A lone tyrosine sits beside a patch of methionines and leucines, edged by acidic side chains, on the HPt domain-containing protein from Candidatus Lambdaproteobacteria. That surface was the target for a 66-residue helical minibinder, altered one substitution at a time. Every structure and every change in binding described here was computed, and none was checked by experiment.

Target sequence: MTVNKEEILSGIADAAERMGLETEDLISMIDEVLDDCINKVGRMREAAAAQDSAKLSAIGHDIKGSALNYGIVPPSAIAKDIEVRGIAAANRIDELDHLLKLIRGFGISE

Starting binder: SESERRRLRREIARLRRILRKLLRFRRDRAEEHEDEEDEEFFKDMIRRLIRKIRDAEEELERAERQ

This is the structural model for those sequences.
């Protein structure tokens, strides 16, 4: 999956518009949200190691919702797949982690 | 320093403006149609904003004692 900073900023702008906020209002929170999502991927790995499909799906739902609500669109598709398929999609955890870290590297809140 | 204190005051004012906008949006949306997922999101964002405001206020207090 290819993603660049401008695509991410466009999604954030759309989310801000829906909330009656300026893009800059959300910008300052984005890195924090991404850091929280990356931390939750660590919990996904634990659930996968424990073969706990229900917990894995729940974390997927949580990351999906957080990402979409703040306009961080590309990671939400992977998180949804994990939410829906649980353990069957555990091989996508590394993909989700990589994408979140790639976007985090853009330094959007800097 | 004075420059640091000025920056922190601007940041606190900005965060409070965002919080007011969000609370207004939350109230208006609740009057239209309520949704449990919306409320969970609003609670999350409000909590993050309040924490950022408190952290900045504490930092400002420390800077004012220099």
């Amino acid at each position: 999956m290819t993603v660049n900073k401008e695509e991410i900023l466009s999604g954030i702008a759309d989310a801000a518009e829906r909330m009656g906020l300026e893009t800059e209002d959300l910008i300052s929170m984005i890195d924090e949200v991404l850091d929280d999502c990356i931390n939750k991927v660590g919990r996904m790995r634990e659930a996968a190691a424990a073969q706990d499909s229900a917990k894995l799906s729940a974390i997927g739902h949580d990351i999906k919702g957080s990402a979409l609500n703040y306009g961080i669109v590309p990671p939400s598709a992977i998180a949804k797949d994990i939410e829906v398929r649980g353990i069957a999609a555990a091989n996508r955890i590394d993909e989700l982690d990589h994408l979140l870290k790639l976007i985090r590297g853009f330094g959007i809140s800097e | 320093s004075e420059s640091e204190r000025r920056r922190l005051r601007r940041e606190i004012a900005r965060l409070r403006r965002i919080l007011r906008k969000l609370l207004r949006f939350r109230r208006d949306r609740a009057e239209e149609h309520e949704d449990e997922e919306d409320e969970e999101f609003f609670k999350d964002m409000i909590r993050r904003l309040i924490r950022k405001i408190r952290d900045a206020e504490e930092e400002l207090e420390r800077a004012e004692r220099q």

In the starting model, the binder's first helix laid Ile18 against target Asp25, Lys21 against target Leu21 and Asp25, and Phe25 against target Arg18 and Met19. From the second helix, Phe41, Asp44 and Met45 gathered around the target's tyrosine, Tyr70, and Leu49 touched target Met29. Binder Arg48, Arg51 and Lys52 formed salt bridges with target Glu32, and Arg48 also reached target Asp36.

## Step 1: Arg16 to lysine

The takeaway for R16K was that predicted binding held roughly steady. Neither arginine nor lysine at this position in the binder's first helix made a lasting contact with the target. Exchanging one positive side chain for another away from the interface probably gave the target little to respond to, and Arg16 stayed.

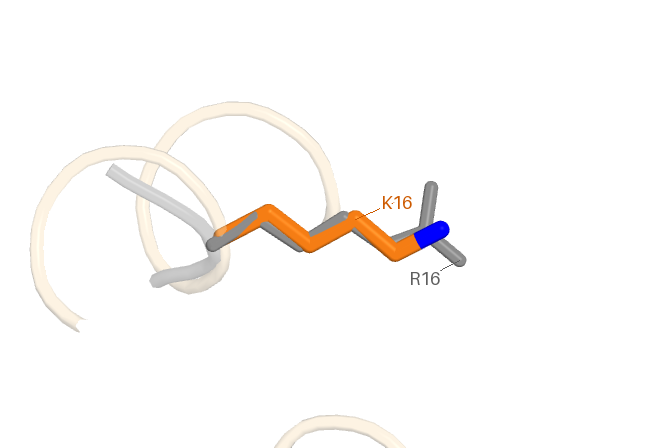
R16K, with the old side chain gray and the new one orange; target residues, blue in these close-ups, are too distant to be drawn here. Here and below, any dashes link polar atoms that lie close in one sampled model; the discussion ignores those that don't recur across predictions.

## Step 2: Met45 to histidine

M45H, compared with the best design so far, was predicted to reduce affinity sharply. Met45, in the binder's second helix, had nestled against target Leu26, Met29 and Tyr70. With histidine, no reliable pose emerged. A flexible, nonpolar methionine can mold itself to such neighbors, whereas a rigid, polar ring presumably could not. Met45 was kept.

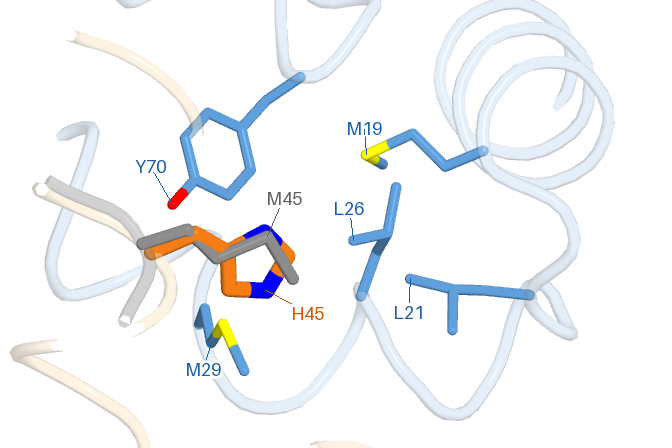
M45H with target Met19, Leu21, Leu26, Met29 and Tyr70.

## Step 3: Phe25 to tyrosine

The F25Y variant was expected to bind more strongly than the best design so far, and it took over that role. The binder's ring lay against target Arg18 and Met19 both before and after, so the contacts did not explain the gain. Tyrosine keeps the aromatic face and adds a hydroxyl, which may have suited a spot beside a charged arginine, although no new hydrogen bond appeared.

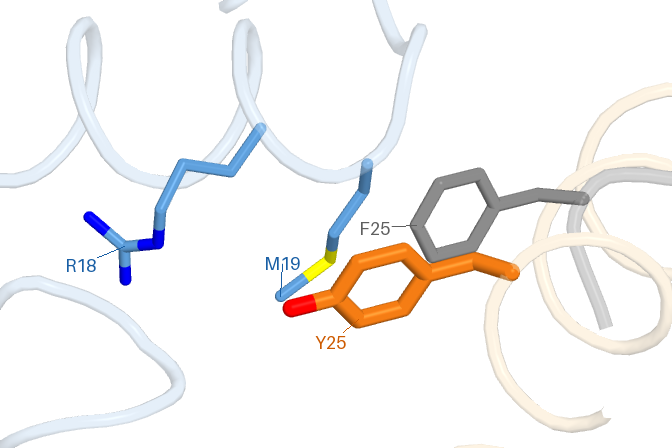
F25Y with target Arg18 and Met19.

## Step 4: Met45 to histidine, with Tyr25 in place

For M45H on the new background, predicted binding deteriorated severely. Binder Met45 still rested on target Leu26, Met29 and Tyr70, and the histidine variant again lacked a dependable pose. Tyr25 evidently could not make up for disturbing this hydrophobic contact, and the methionine remained.

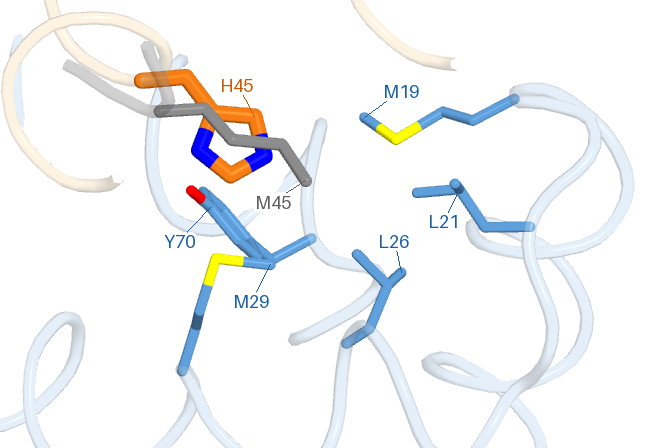
M45H beside target Met19, Leu21, Leu26, Met29 and Tyr70.

## Step 5: Ile18 to threonine

I18T came down to little change in predicted binding. Ile18, in the binder's first helix, had leaned on target Leu21 and Asp25. The smaller threonine lost Leu21 but stayed against Asp25 and hydrogen-bonded to it. The polar contact plausibly offset the lost hydrophobic one. With no clear gain, Ile18 was retained.

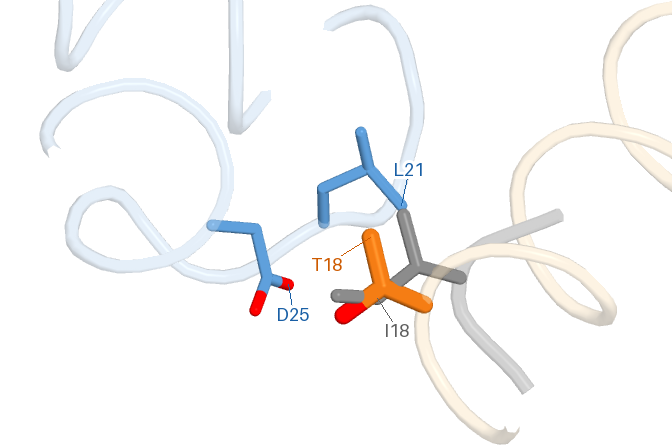
I18T with target Leu21 and Asp25.

## Step 6: Arg48 to tryptophan

R48W was predicted to preserve about the affinity of the best design so far. Arg48, in the binder's second helix, had lain against target Glu32 and Val33 and formed salt bridges with Glu32 and Asp36. Tryptophan gave up those bridges but covered Met29, Glu32 and Val33 and hydrogen-bonded to Asp36.

The binder also shifted. Among other changes, its Lys21 replaced its Arg14 as the partner of target Asp25, its Ile18 reached target Met29, and its Glu37 lost a salt bridge with target Lys64. Gains and losses seem to have balanced, and the substitution was not adopted.

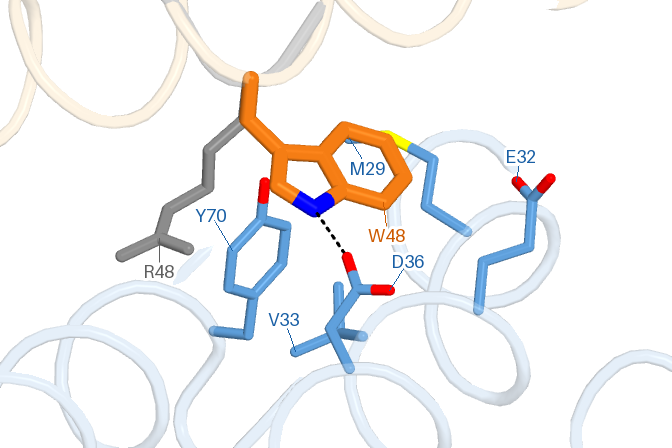
R48W, with the old binder laid onto the new pose, beside target Met29, Glu32, Val33, Asp36 and Tyr70.

## Step 7: Arg5 to isoleucine

The R5I variant was expected to bind on par with the best design so far. Near the start of the binder's first helix, neither residue held any steady contact with the target. Even trading a charge for a hydrophobic group apparently mattered little there, and Arg5 stayed.

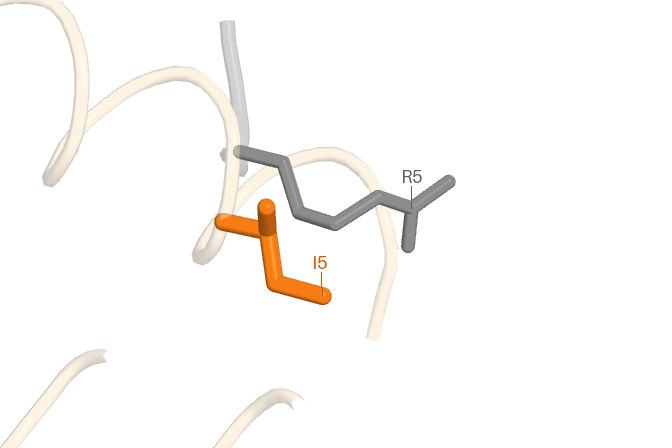
R5I, with no target residue near enough to be drawn.

## Step 8: Ile18 to tryptophan

With I18W, predicted binding fell far below that of the best design so far. Binder Ile18 had fitted against target Leu21 and Asp25, but the tryptophan variant could not be placed with confidence. Since the smaller threonine had been tolerated, the likely problem was too little room for a double ring. Ile18 was kept.

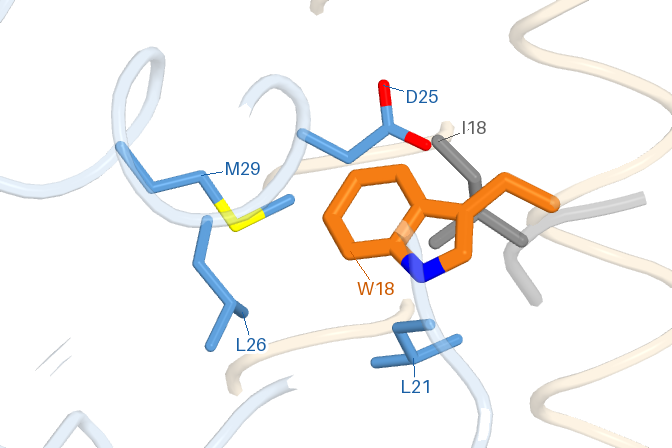
I18W with target Leu21, Asp25, Leu26 and Met29.

## Step 9: Arg14 to glutamate

The upshot of R14E was a large drop in predicted binding. Arg14, in the binder's first helix, had formed a salt bridge with target Asp25, and the glutamate variant gave no trustworthy pose. That bridge had vanished in step 6 without a net penalty, so the harm here may have come from pointing a negative charge at an acidic surface. Arg14 remained.

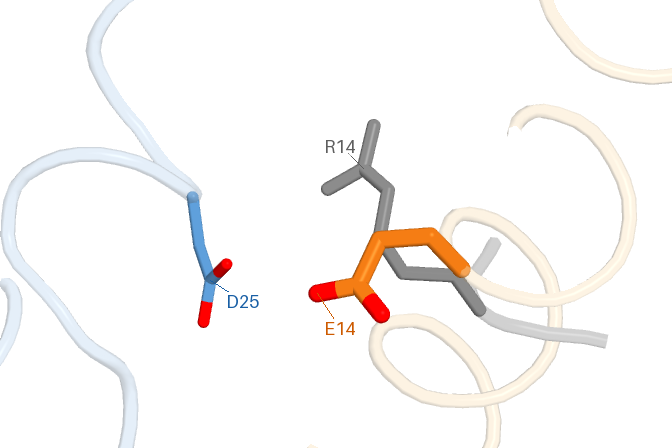
R14E with target Asp25.

## Step 10: Arg48 to phenylalanine

R48F, set against the best design so far, was predicted to reduce affinity. Phenylalanine touched target Met29 and Val33 but lost arginine's salt bridges with target Glu32 and Asp36, and unlike tryptophan it had no hydrogen-bond donor to offer instead. The pose moved as well, separating binder Phe41 from target Tyr70 and binder Glu37 from target Lys64, while binder Lys21 again took over target Asp25. A purely nonpolar ring seemed a poor match for this acidic edge, and Arg48 was retained.

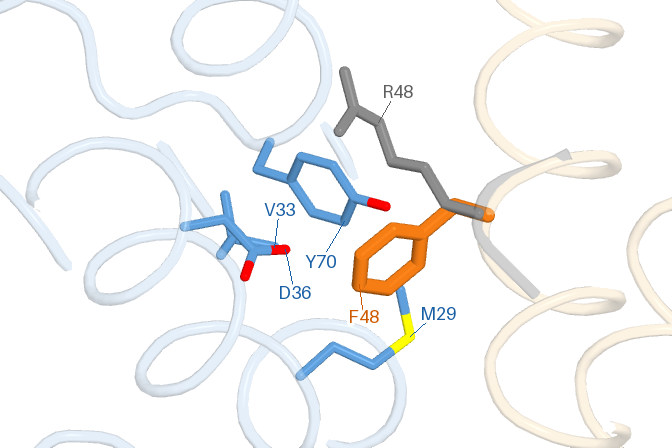
R48F, with the old binder laid onto the new pose, beside target Met29, Val33, Asp36 and Tyr70.

## Step 11: Ile18 to tyrosine

The I18Y variant was expected to bind far more weakly than the best design so far. Where binder Ile18 had met target Leu21 and Asp25, tyrosine left the complex without a credible pose. Threonine had also carried a hydroxyl, so bulk was the likelier cause, as with tryptophan. The isoleucine stayed.

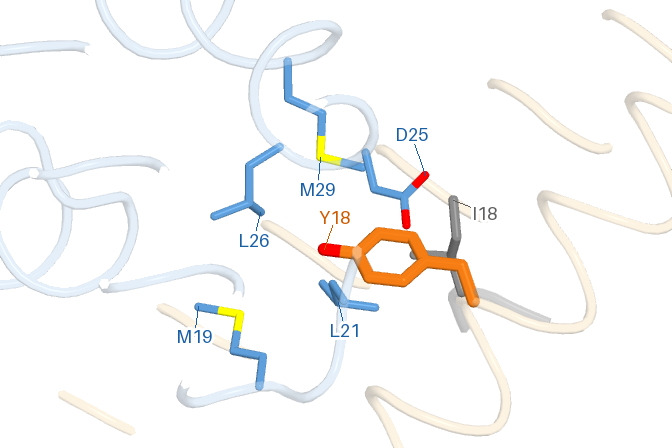
I18Y, laid onto the earlier design's pose, with target Met19, Leu21, Asp25, Leu26 and Met29.

## Step 12: Phe41 to glutamine

For F41Q, predicted binding improved on the best design so far, and the substitution was carried forward. Phe41, in the binder's second helix, had rested on target Met19, Asn69 and Tyr70. Glutamine lay instead against target Asp62, Gly65 and Ser66, donating a hydrogen bond to Asp62. Its amide plausibly suited this polar stretch.

Other contacts rearranged too. Binder Glu37 gained a backbone hydrogen bond with target His61, and binder Leu22 reached target Leu21. Binder Met45 left target Leu26 and Met29, while binder Asp44 lost its hydrogen bond to target Tyr70 and came near the like-charged Asp62. The gain could not be assigned to any single contact.

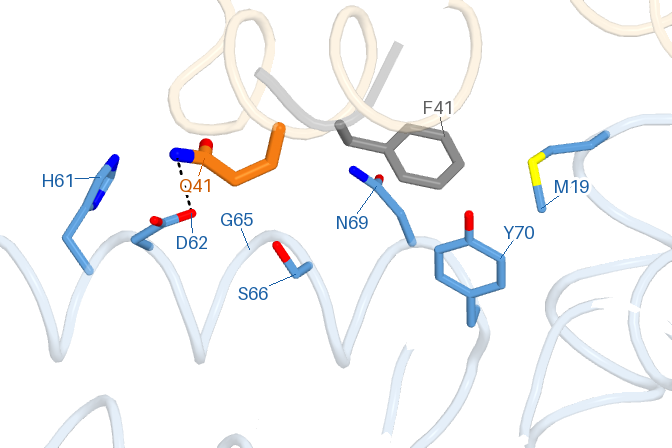
F41Q with target Met19, His61, Asp62, Gly65, Ser66, Asn69 and Tyr70.

## Step 13: Met45 to histidine, with Gln41 in place

The message from M45H was that predicted binding deteriorated steeply. Binder Met45 now sat against target Met19 and Tyr70, yet histidine once more produced no reliable pose. Although its partners had partly changed, the position still appeared to need a pliable, nonpolar side chain, and Met45 was kept.

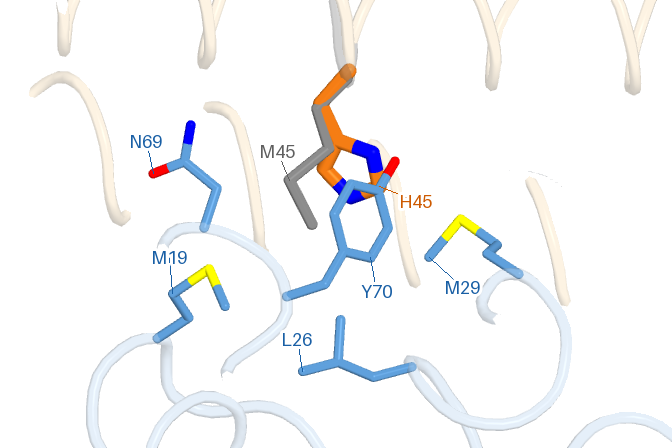
M45H, laid onto the earlier design's pose, with target Met19, Leu26, Met29, Asn69 and Tyr70.

## Step 14: Arg48 to tryptophan, with Gln41 in place

R48W, compared with the best design so far, was predicted to lower affinity. Binder Arg48 now touched target Val33, paired with Asp36 and hydrogen-bonded to Tyr70. Tryptophan covered target Met29, Glu32 and Val33 and hydrogen-bonded to Asp36, but lost the link to Tyr70.

The binder shifted, pulling its Glu37 off target His61 and Lys64 and its Tyr25 off target Arg18, and bringing its Glu11 near the like-charged target Glu32. An exchange that had broken even in step 6 probably had more to disrupt on this background. Arg48 stayed.

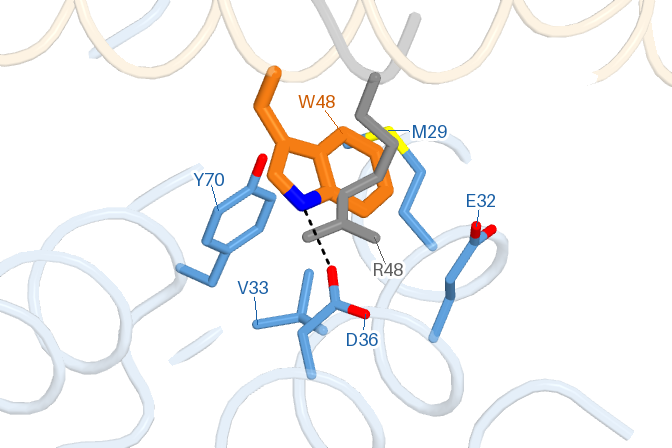
R48W with target Met29, Glu32, Val33, Asp36 and Tyr70.

## Step 15: Leu49 to phenylalanine

The L49F variant was expected to show stronger binding, and it became the best design so far. Leu49, in the binder's second helix, had by now only grazed target Met29. The larger phenylalanine made full contact, probably filling spare room with a ring well suited to methionine's sulfur-containing chain.

Binder Arg48 also reached Met29, binder Met45 added target Asn69, and binder Lys21 hydrogen-bonded to the backbone of target Gly20. Binder Leu22 let go of target Leu21.

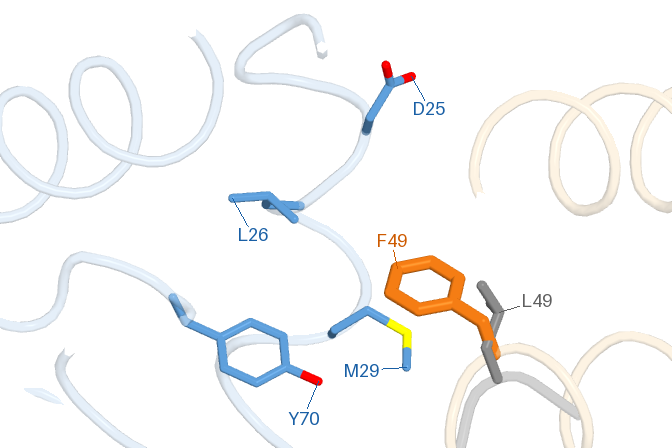
L49F with target Asp25, Leu26, Met29 and Tyr70.

## Step 16: Lys21 to arginine

With K21R, predicted binding persisted essentially unchanged. Both side chains, projecting from the binder's first helix, lay along target Leu21 and hydrogen-bonded to the backbone of Gly20 in the same target loop. A long chain ending in a hydrogen-bond donor seemed to suffice in either form, and Lys21 was retained.

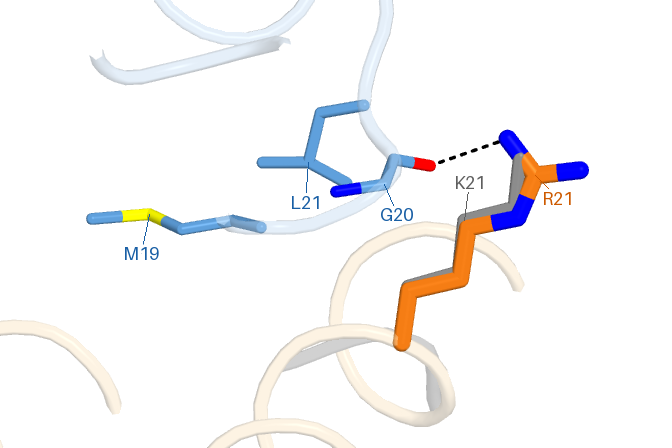
K21R with target Met19, Gly20 and Leu21.

## Step 17: Arg48 to tryptophan, with Phe49 in place

The verdict on R48W was weaker predicted binding. Binder Arg48 now lay across target Met29, Glu32 and Val33, formed salt bridges with Glu32 and Asp36, and hydrogen-bonded to Tyr70. Tryptophan reproduced the packing but none of the polar links. Binder Lys21, Leu22 and Met45 also lost contact with target Gly20, Met19 and Asn69, respectively. With arginine already reaching Met29, the ring presumably had nothing to add, and Arg48 remained.

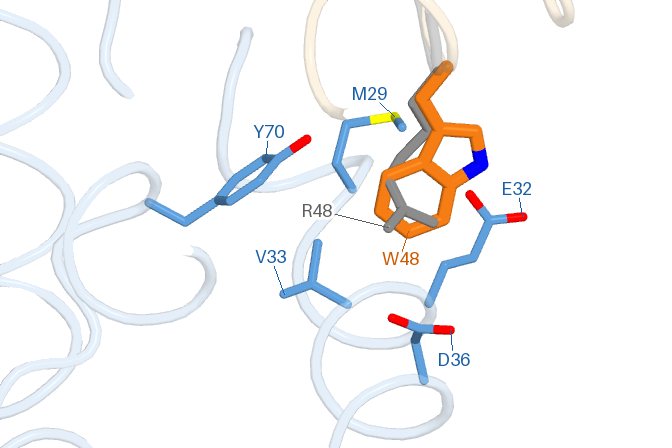
R48W beside target Met29, Glu32, Val33, Asp36 and Tyr70.

## Step 18: Asp38 to glutamate

D38E, relative to the best design so far, was predicted to reduce affinity. Asp38, in the binder's loop, had only brushed target Gly65 and Asn69, and glutamate made no steady contact. Binder Glu37 lost its backbone hydrogen bond with target His61, where binder Gln41 gained one while leaving target Asp62. Binder Lys21 also released target Gly20. The longer side chain may have unsettled the loop that positioned its neighbors, and Asp38 was kept.

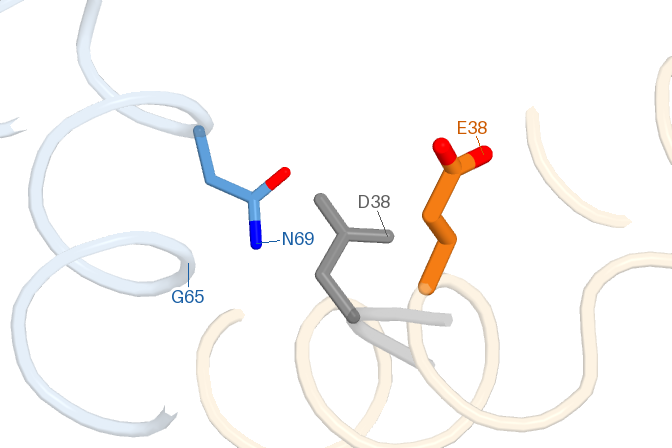
D38E with target Gly65 and Asn69.

## The resulting design

The best design overall carried F25Y/F41Q/L49F. It was predicted to bind far better than the starting binder, and its interface was modelled with confidence.

Final binder: SESERRRLRREIARLRRILRKLLRYRRDRAEEHEDEEDEEQFKDMIRRFIRKIRDAEEELERAERQ

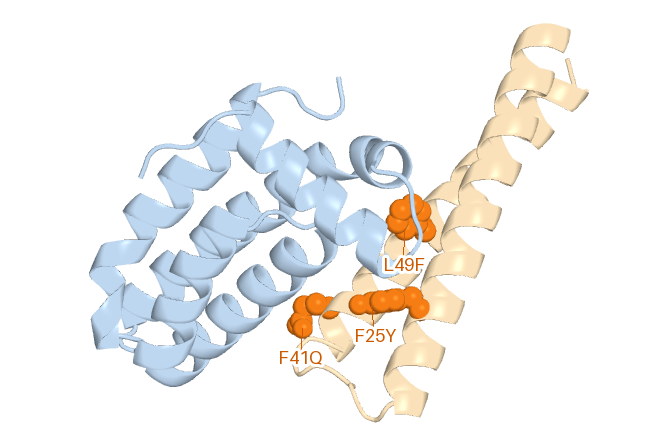
The whole final complex, with the target pale blue, the binder pale orange and the side chains that differ from the start as orange spheres.

## What the target asked of a binder

The predictions favored a hydrophobic center, with methionine at binder position 45 against target Met19 and Tyr70 and phenylalanine at 49 on target Met29. Binder Leu22 and Phe42 also covered Met19, though neither was varied. Tyrosine was preferred to phenylalanine at 25, beside target Arg18 and Met19.

Around that center, they favored polar side chains. Glutamine suited position 41, against target Asp62, Gly65 and Ser66. Arginine at 48 combined packing with links to target Glu32, Asp36 and Tyr70, supported by binder Lys52 at Glu32. Position 21 accepted lysine or arginine, and 18 accepted the compact isoleucine or threonine. In the binder's loop, aspartate was preferred at 38, next to the Glu37 that engaged target His61 and Lys64.

The predictions argued most strongly against histidine at 45, large rings at 18 and a negative charge at 14, facing target Asp25. Aromatic replacements at 48 at best broke even, and the substitutions at 5 and 16, away from the target, offered no computed gain.